A binder for this site on the bacterial protein UPF0102 (SAMN05660206_108129) had to match a chemically mixed surface, where a helix and a neighboring strand offered charged, polar and hydrophobic groups side by side. The structures and binding effects described here may be plausible, but all were computed and none was measured.

Target sequence: MATHLQLGQFGEQEAKRYLEAQAYQILATNWRYKHWEVDIIAKDADILVFVEVKIRTSTAFGEPFSFVDERKQRNLIKAAEAYLRINGHEGDIRFDIVSIHVQNNKEANVQLIKDAFWSN

Starting minibinder, 84 residues: QLPGYDNAVVLEERERGGVRARVYEAINRRTGRLDYVLEVSQPGIPPEILYQIDVQDKTPEDRRKALEFLLERAEWFIDLRLAQ

Here is the predicted structure of the unmutated complex.
């Protein structure tokens, strides 16, 4: 069984390659500035995308992956704001999730959820 | 049958030691768009989808790259399962 750290590193590298296979341009991985952190920053055409990589190890009785913790969502939005202040960007931004569902320590499903944080 | 998809056509298949991987071209029922889908199976375990990539608006070149990615993952999955 891989450790939590090893799963996180595998998941982020796999998410990067998965996004590249979908013609995203990767700008940064594991972007860190002060206490801000973003797993992957990329472009989908002219859209600047901040990507959270999530690894799930259980589906029993839990909420669907698409339910995003509001605190986590707010933290990622603030990290994106910090990135934009430093680097700038002309155009739209978006928040995506790459979901990696691992069952019994095996990779079972990898999905991309575009525009994952907008719920009204 | 490929759950959540219509009009599935097998593009490629790999099999070793009873572990099978197939790449389908299929219409995603939820989005109505064309996907490439990697499905894997092994004895005693129902088939499952590992990856899906929207190829509807991809060039032939980008579709080829998506397929190559899925085939690399097919081989990796088979190797992983055979090592267990």

Each variant was made from the baseline, the best design up to that point, and compared with it. All changes were to the binder, and the target's residues are marked as such.

According to the model, D62Q likely enhanced binding by a wide margin. D62, in the binder's helix, had no lasting contact with the target, whereas Q62 rested against target A23. A longer, neutral side chain may have suited this small nonpolar residue better than a carboxylate. D62Q entered the baseline.

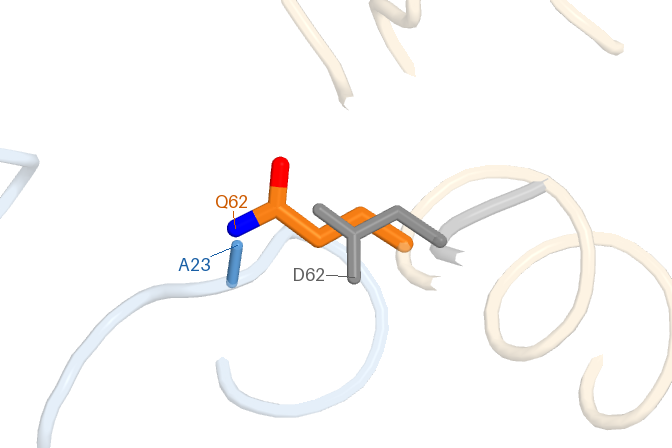
D62Q near target A23, with the old side chain in gray, the new one in orange and the target in blue. Each close-up shows one of several predicted models, with close polar atoms joined by dashes; a bond that most other predictions lack is treated as absent in the text.

K58E was assessed, and the binder fell far below the baseline in the prediction. K58 had reached from a loop to lie against target Q22 and A23; with glutamate there, the binder could not be placed reliably. Either the reversed charge or the shorter hydrocarbon stem could have been responsible.

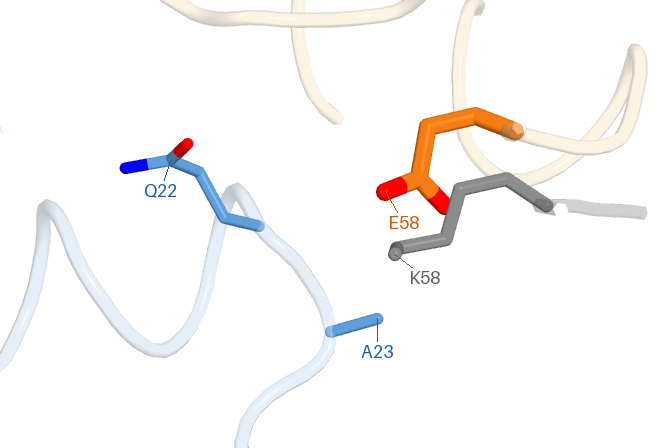
K58E, with target Q22 and A23.

When I53N+W76Q was modeled, the complex was greatly destabilized, and no dependable binding mode emerged. I53, on the binder's fourth strand, had nestled against target Y18 and Q22, while W76 in the helix had no persistent target partner. Lost packing at position 53 was a plausible cause, but the two changes were not separated.

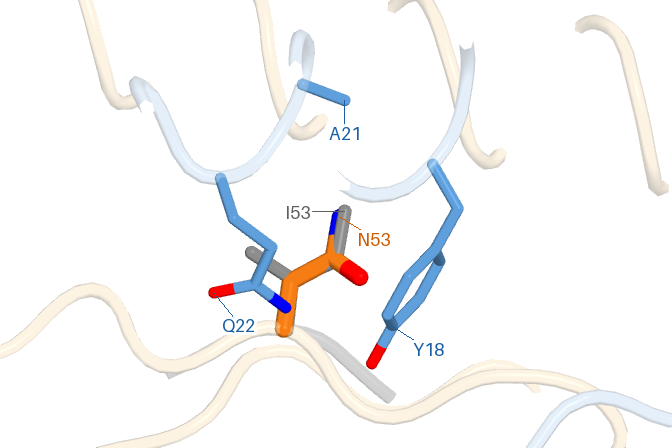
I53N, with target Y18, A21 and Q22.

With Y51F, the binder was predicted to hold the target far less firmly. Y51, on the fourth strand, had hydrogen-bonded to target E14 and E107 while its ring lay against target Y18 and V110. Phenylalanine lacks only the hydroxyl, yet the binder's placement became uncertain, suggesting that the ring alone was not enough.

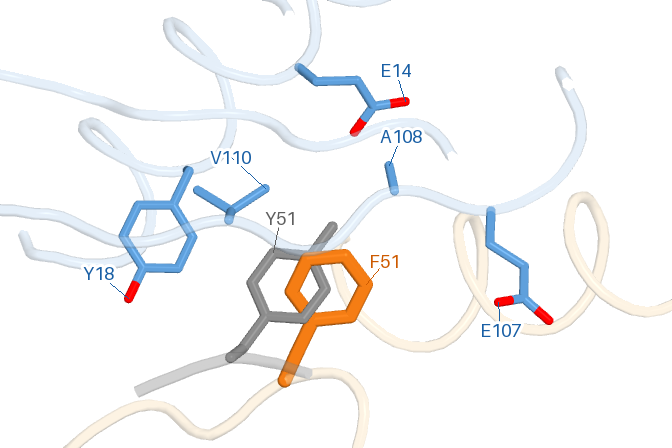
Y51F, with target E14, Y18, E107 and V110.

Set against the baseline, R63K outperformed it in the calculation and was carried forward. Neither side chain at this helix position touched the target consistently, and binder K58 lost its contact with target Q22. The contacts did not explain the gain.

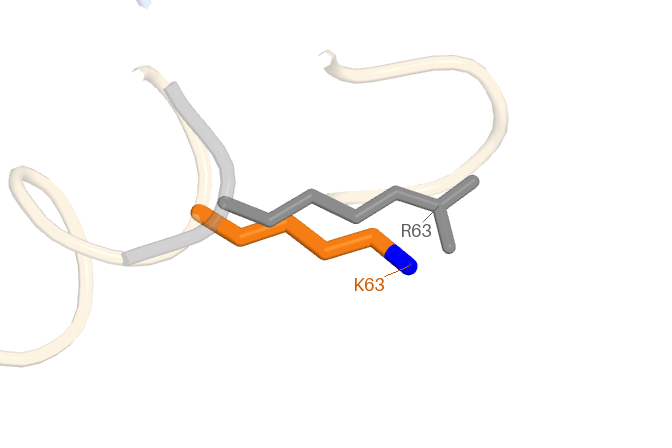
R63K, with no target residue near enough to be drawn.

Once Q52T+F77A was introduced, predicted binding improved. Position 52 kept its backbone hydrogen bond to target Y18, and A77 in the helix just grazed target E107, where F77 had made no steady contact. Elsewhere, binder E48 gained a hydrogen bond to target Q103 but approached the like-charged target E107, against which binder L80 now settled. Binder K58 left target A23, and binder R81 moved away from target K106, another positive charge. Threonine's preference for strands or the room freed by alanine may have helped, but neither was tested alone. Both changes joined the baseline.

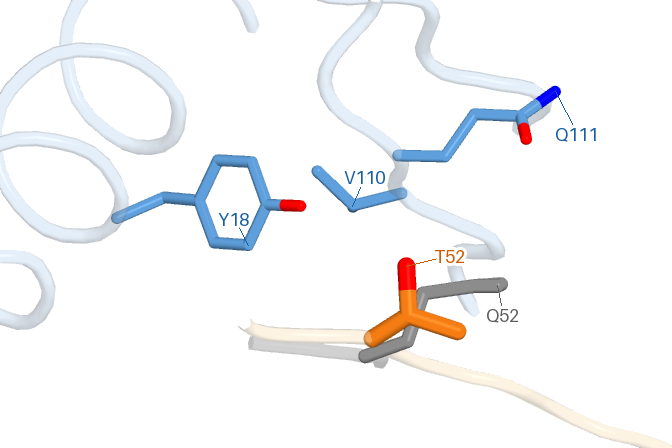
Q52T, with target Y18, V110 and Q111.

By the model's account, I53T likely diminished binding severely. Threonine still touched target Q22 but no longer met target Y18. Since it is branched like isoleucine but smaller and more polar, the result pointed to a need for hydrophobic bulk against that ring, as I53N+W76Q had hinted.

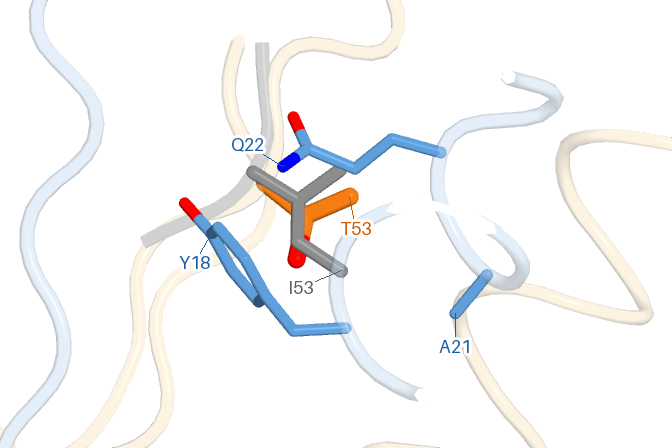
I53T, with target Y18, A21 and Q22.

On assessment, E48Y+R73H was predicted to underperform the baseline. On the fourth strand, E48's hydrogen bonds to target Q103 and N109 gave way to tyrosine packing against target E107. In the helix, R73's salt bridge to target E14 became a histidine hydrogen bond. The binder shifted, and its Y51 lost the bond to target E14. A new salt bridge from binder E72 to target R17 apparently did not make up for these losses.

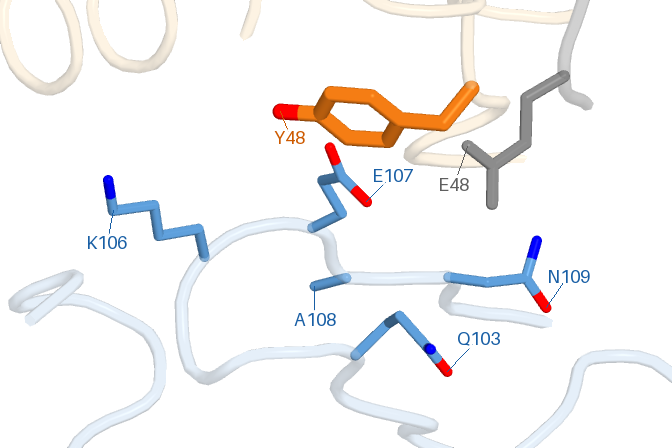
E48Y, with target Q103, E107 and N109.

Modeling Y51W gave a much less stable complex. Tryptophan still lay against target Y18 and V110, but the hydrogen bond to target E14 was gone. As with phenylalanine, an aromatic ring seemed insufficient without the tyrosine hydroxyl.

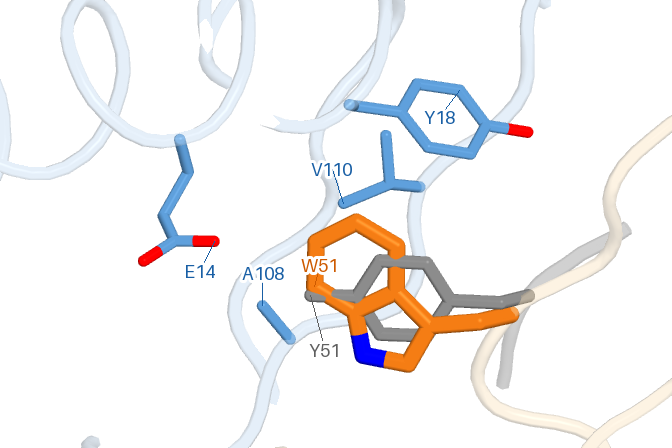
Y51W, with target E14, Y18 and V110.

With D54Y, the binder's computed grip on the target was much weaker. D54, on the fourth strand, had formed a salt bridge with target K114. Y54 instead made a backbone hydrogen bond to target Q22, and its neighbor I53 came away from target Y18. The bulky ring thus appeared to cost both a charge pair and nearby packing.

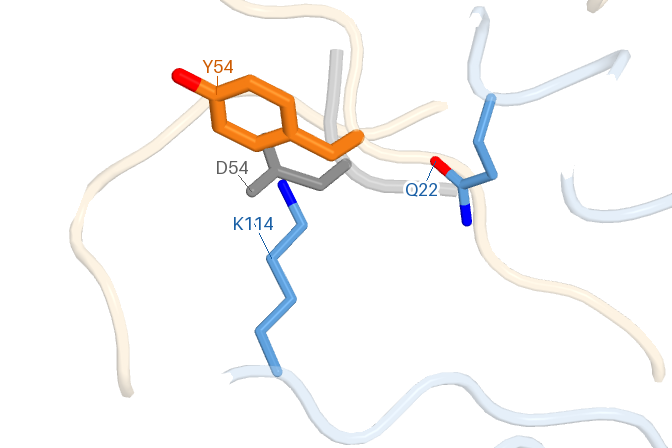
D54Y, with target Q22 and K114.

D54N stood below the baseline in the predicted ranking. Asparagine, close to aspartate in size but neutral, lost the salt bridge to target K114 and only brushed target Q22. Other contacts rearranged too, but the loss suggested that the charge itself mattered, with tyrosine's bulk perhaps explaining its steeper penalty.

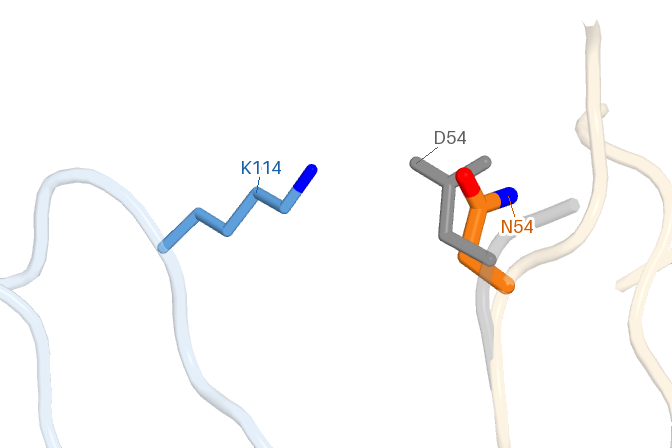
D54N, with target K114.

Introducing R81V weakened the expected binding. R81, late in the helix, had formed a salt bridge with target E107, whereas the short, nonpolar valine found no regular partner. Binder L50 and L80 also lost their contacts with target E107, so the arginine may have helped organize that corner of the interface.

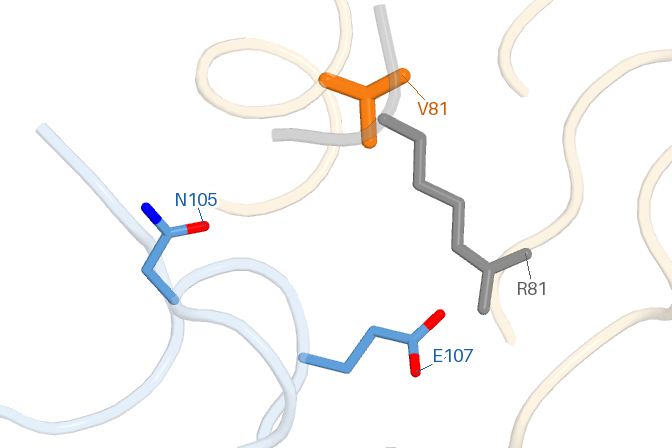
R81V, with target N105 and E107.

The model indicated that K58R likely had little effect on binding. Lysine had leaned on target Q22; arginine hydrogen-bonded to that residue's backbone, touched target A23 and formed a salt bridge with target D44. Both sat near the positive target K114. The extra contacts brought no clear benefit, and the baseline kept K58.

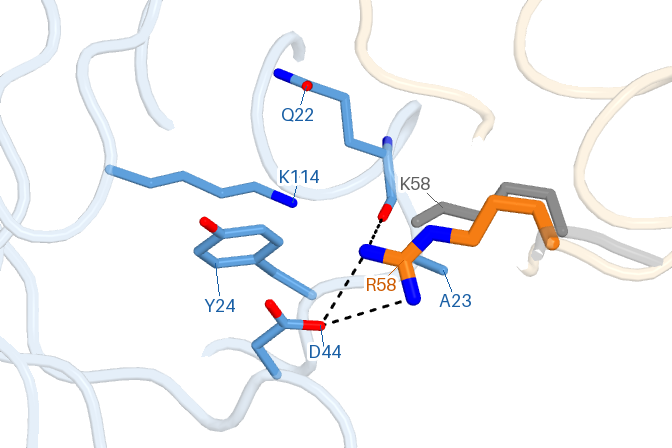
K58R, with target Q22, A23, D44 and K114.

When F69W was assessed, the binder's predicted performance dropped far below the baseline. Like F69, W69 projected from the binder's helix onto target R17, Y18 and A21. The larger ring may have fitted poorly there, although the contacts themselves did not account for the drop.

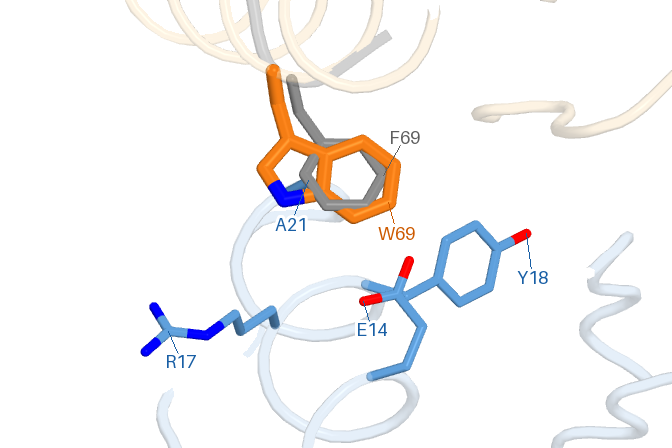
F69W, with target E14, R17, Y18 and A21.

When R73H was modeled alone, the complex was strongly destabilized. The salt bridge to target E14 again became a hydrogen bond, and binder I49 lost its backbone bond to target N109. Histidine, shorter and mostly neutral, probably could not supply arginine's reach and charge. This change could therefore have accounted for the milder loss with E48Y+R73H.

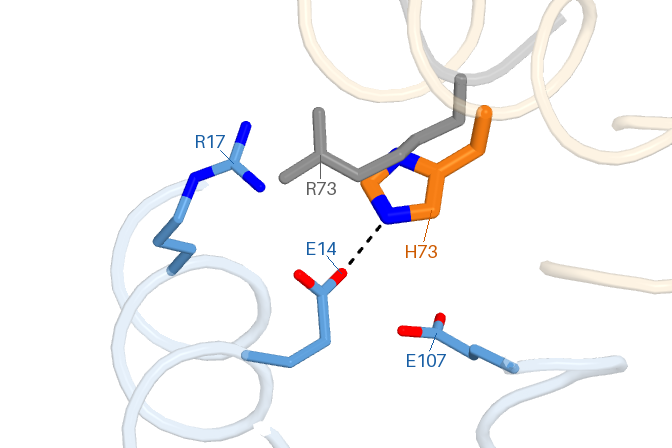
R73H, with target E14, R17 and E107.

With R73E, the modeled binder held the target much more loosely. The salt bridge to target E14 disappeared, and the binder took up a different position in which E73 paired with target R56. Repulsion from target E14 may have disfavored the original arrangement.

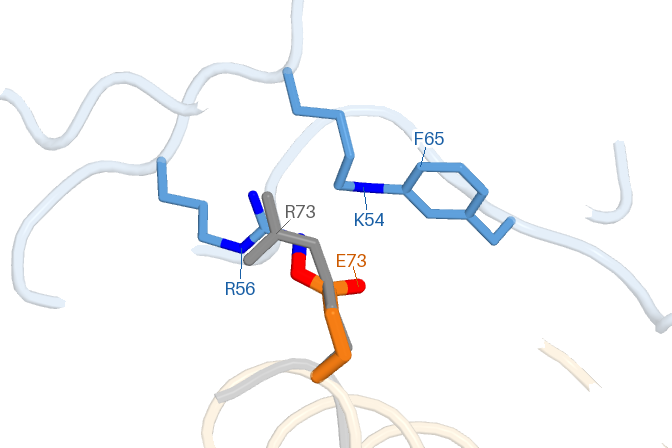
R73E, with the old binder laid onto the new pose beside target K54, R56 and F65.

Against the baseline, R73F ranked far lower in predicted binding. No trustworthy placement was found for this binder. Phenylalanine could offer target E14 neither a charge nor a hydrogen bond, which supported the view that this position needed the salt bridge.

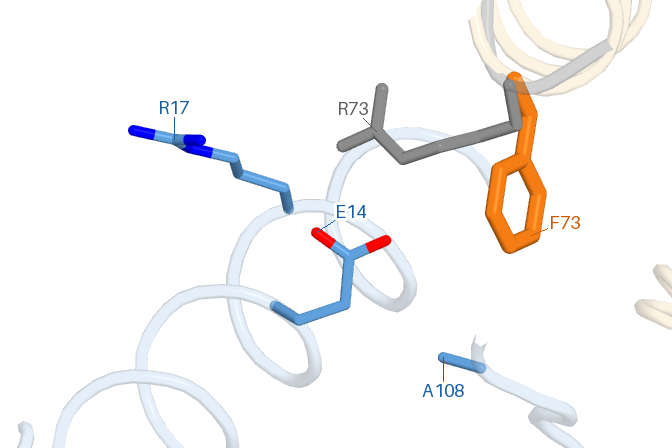
R73F laid onto the earlier design's pose, with target E14, R17 and A108.

After Y51N was introduced, computed binding weakened sharply, and the geometry of the complex was left uncertain. Asparagine can form hydrogen bonds, but it was presumably too short to reach target E14, and it had no ring to set against target Y18 and V110.

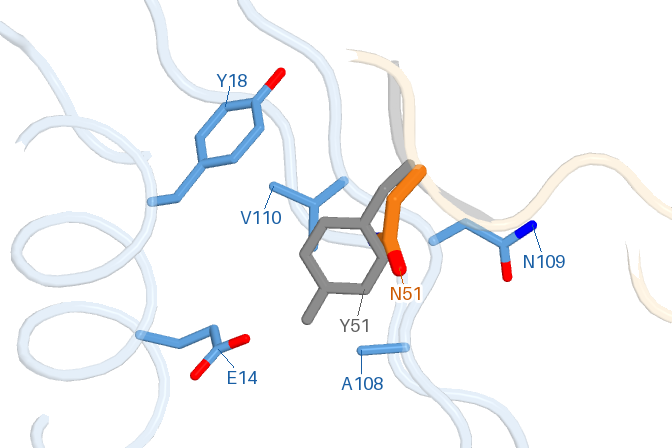
Y51N laid onto the earlier design's pose, with target E14, Y18 and V110.

Judging from the model, L50Y likely diminished binding. This strand position kept its backbone pairing with target V110 and its packing against target E107, and added a hydrogen bond to the latter. Binder L80, however, lost its contact with target E107, so the tyrosine may have displaced a useful neighbor.

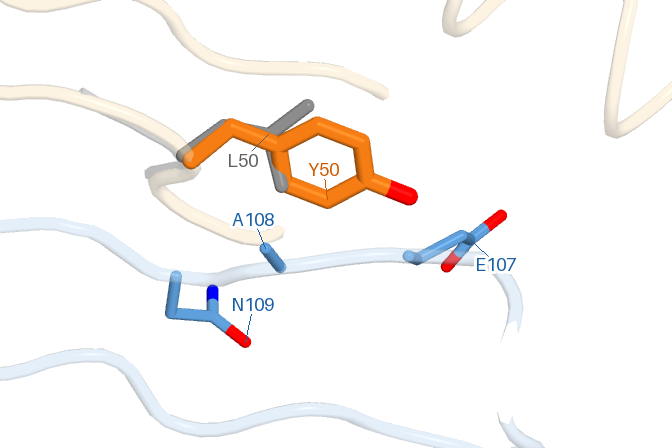
L50Y, with target E107, A108 and N109.

The best design overall carried Q52T+D62Q+R63K+F77A. It was predicted to bind far better than the start, and its interface was modeled with confidence.

Final sequence: QLPGYDNAVVLEERERGGVRARVYEAINRRTGRLDYVLEVSQPGIPPEILYTIDVQDKTPEQKRKALEFLLERAEWAIDLRLAQ

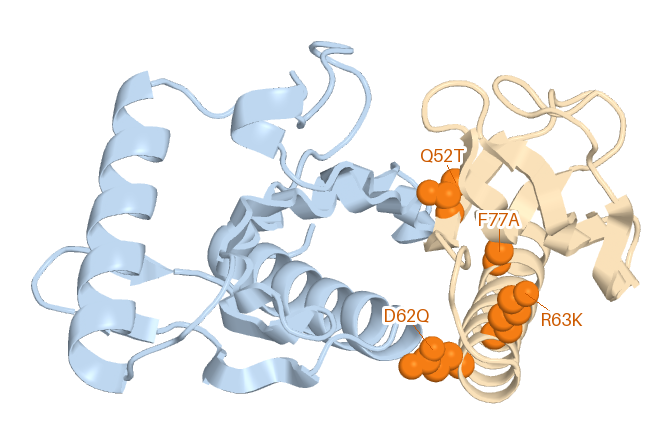
The final complex, with the target in pale blue, the binder in pale orange and the side chains that differ from the start as orange spheres.

For this target, the predictions favored a binder strand whose backbone bonded to target N109 and V110, together with well-fitted side chains around target Y18. These were tyrosine at binder position 51, supplying both a ring and a hydroxyl for target E14, hydrophobic isoleucine at 53, and phenylalanine rather than tryptophan at 69. Around them, the predictions favored complementary charges: binder R73 with target E14, binder D54 with target K114, and binder R81 with target E107.

Near target Q22 and A23, neutral glutamine was preferred to aspartate at binder position 62, and lysine or arginine to glutamate at 58. K63 and the pair of T52 and A77 were also favored, for less clear reasons. The changes to avoid, on these predictions, were removing or reversing the paired charges, replacing Y51, making position 53 smaller and polar, and putting larger aromatic side chains at 50, 54 or 69.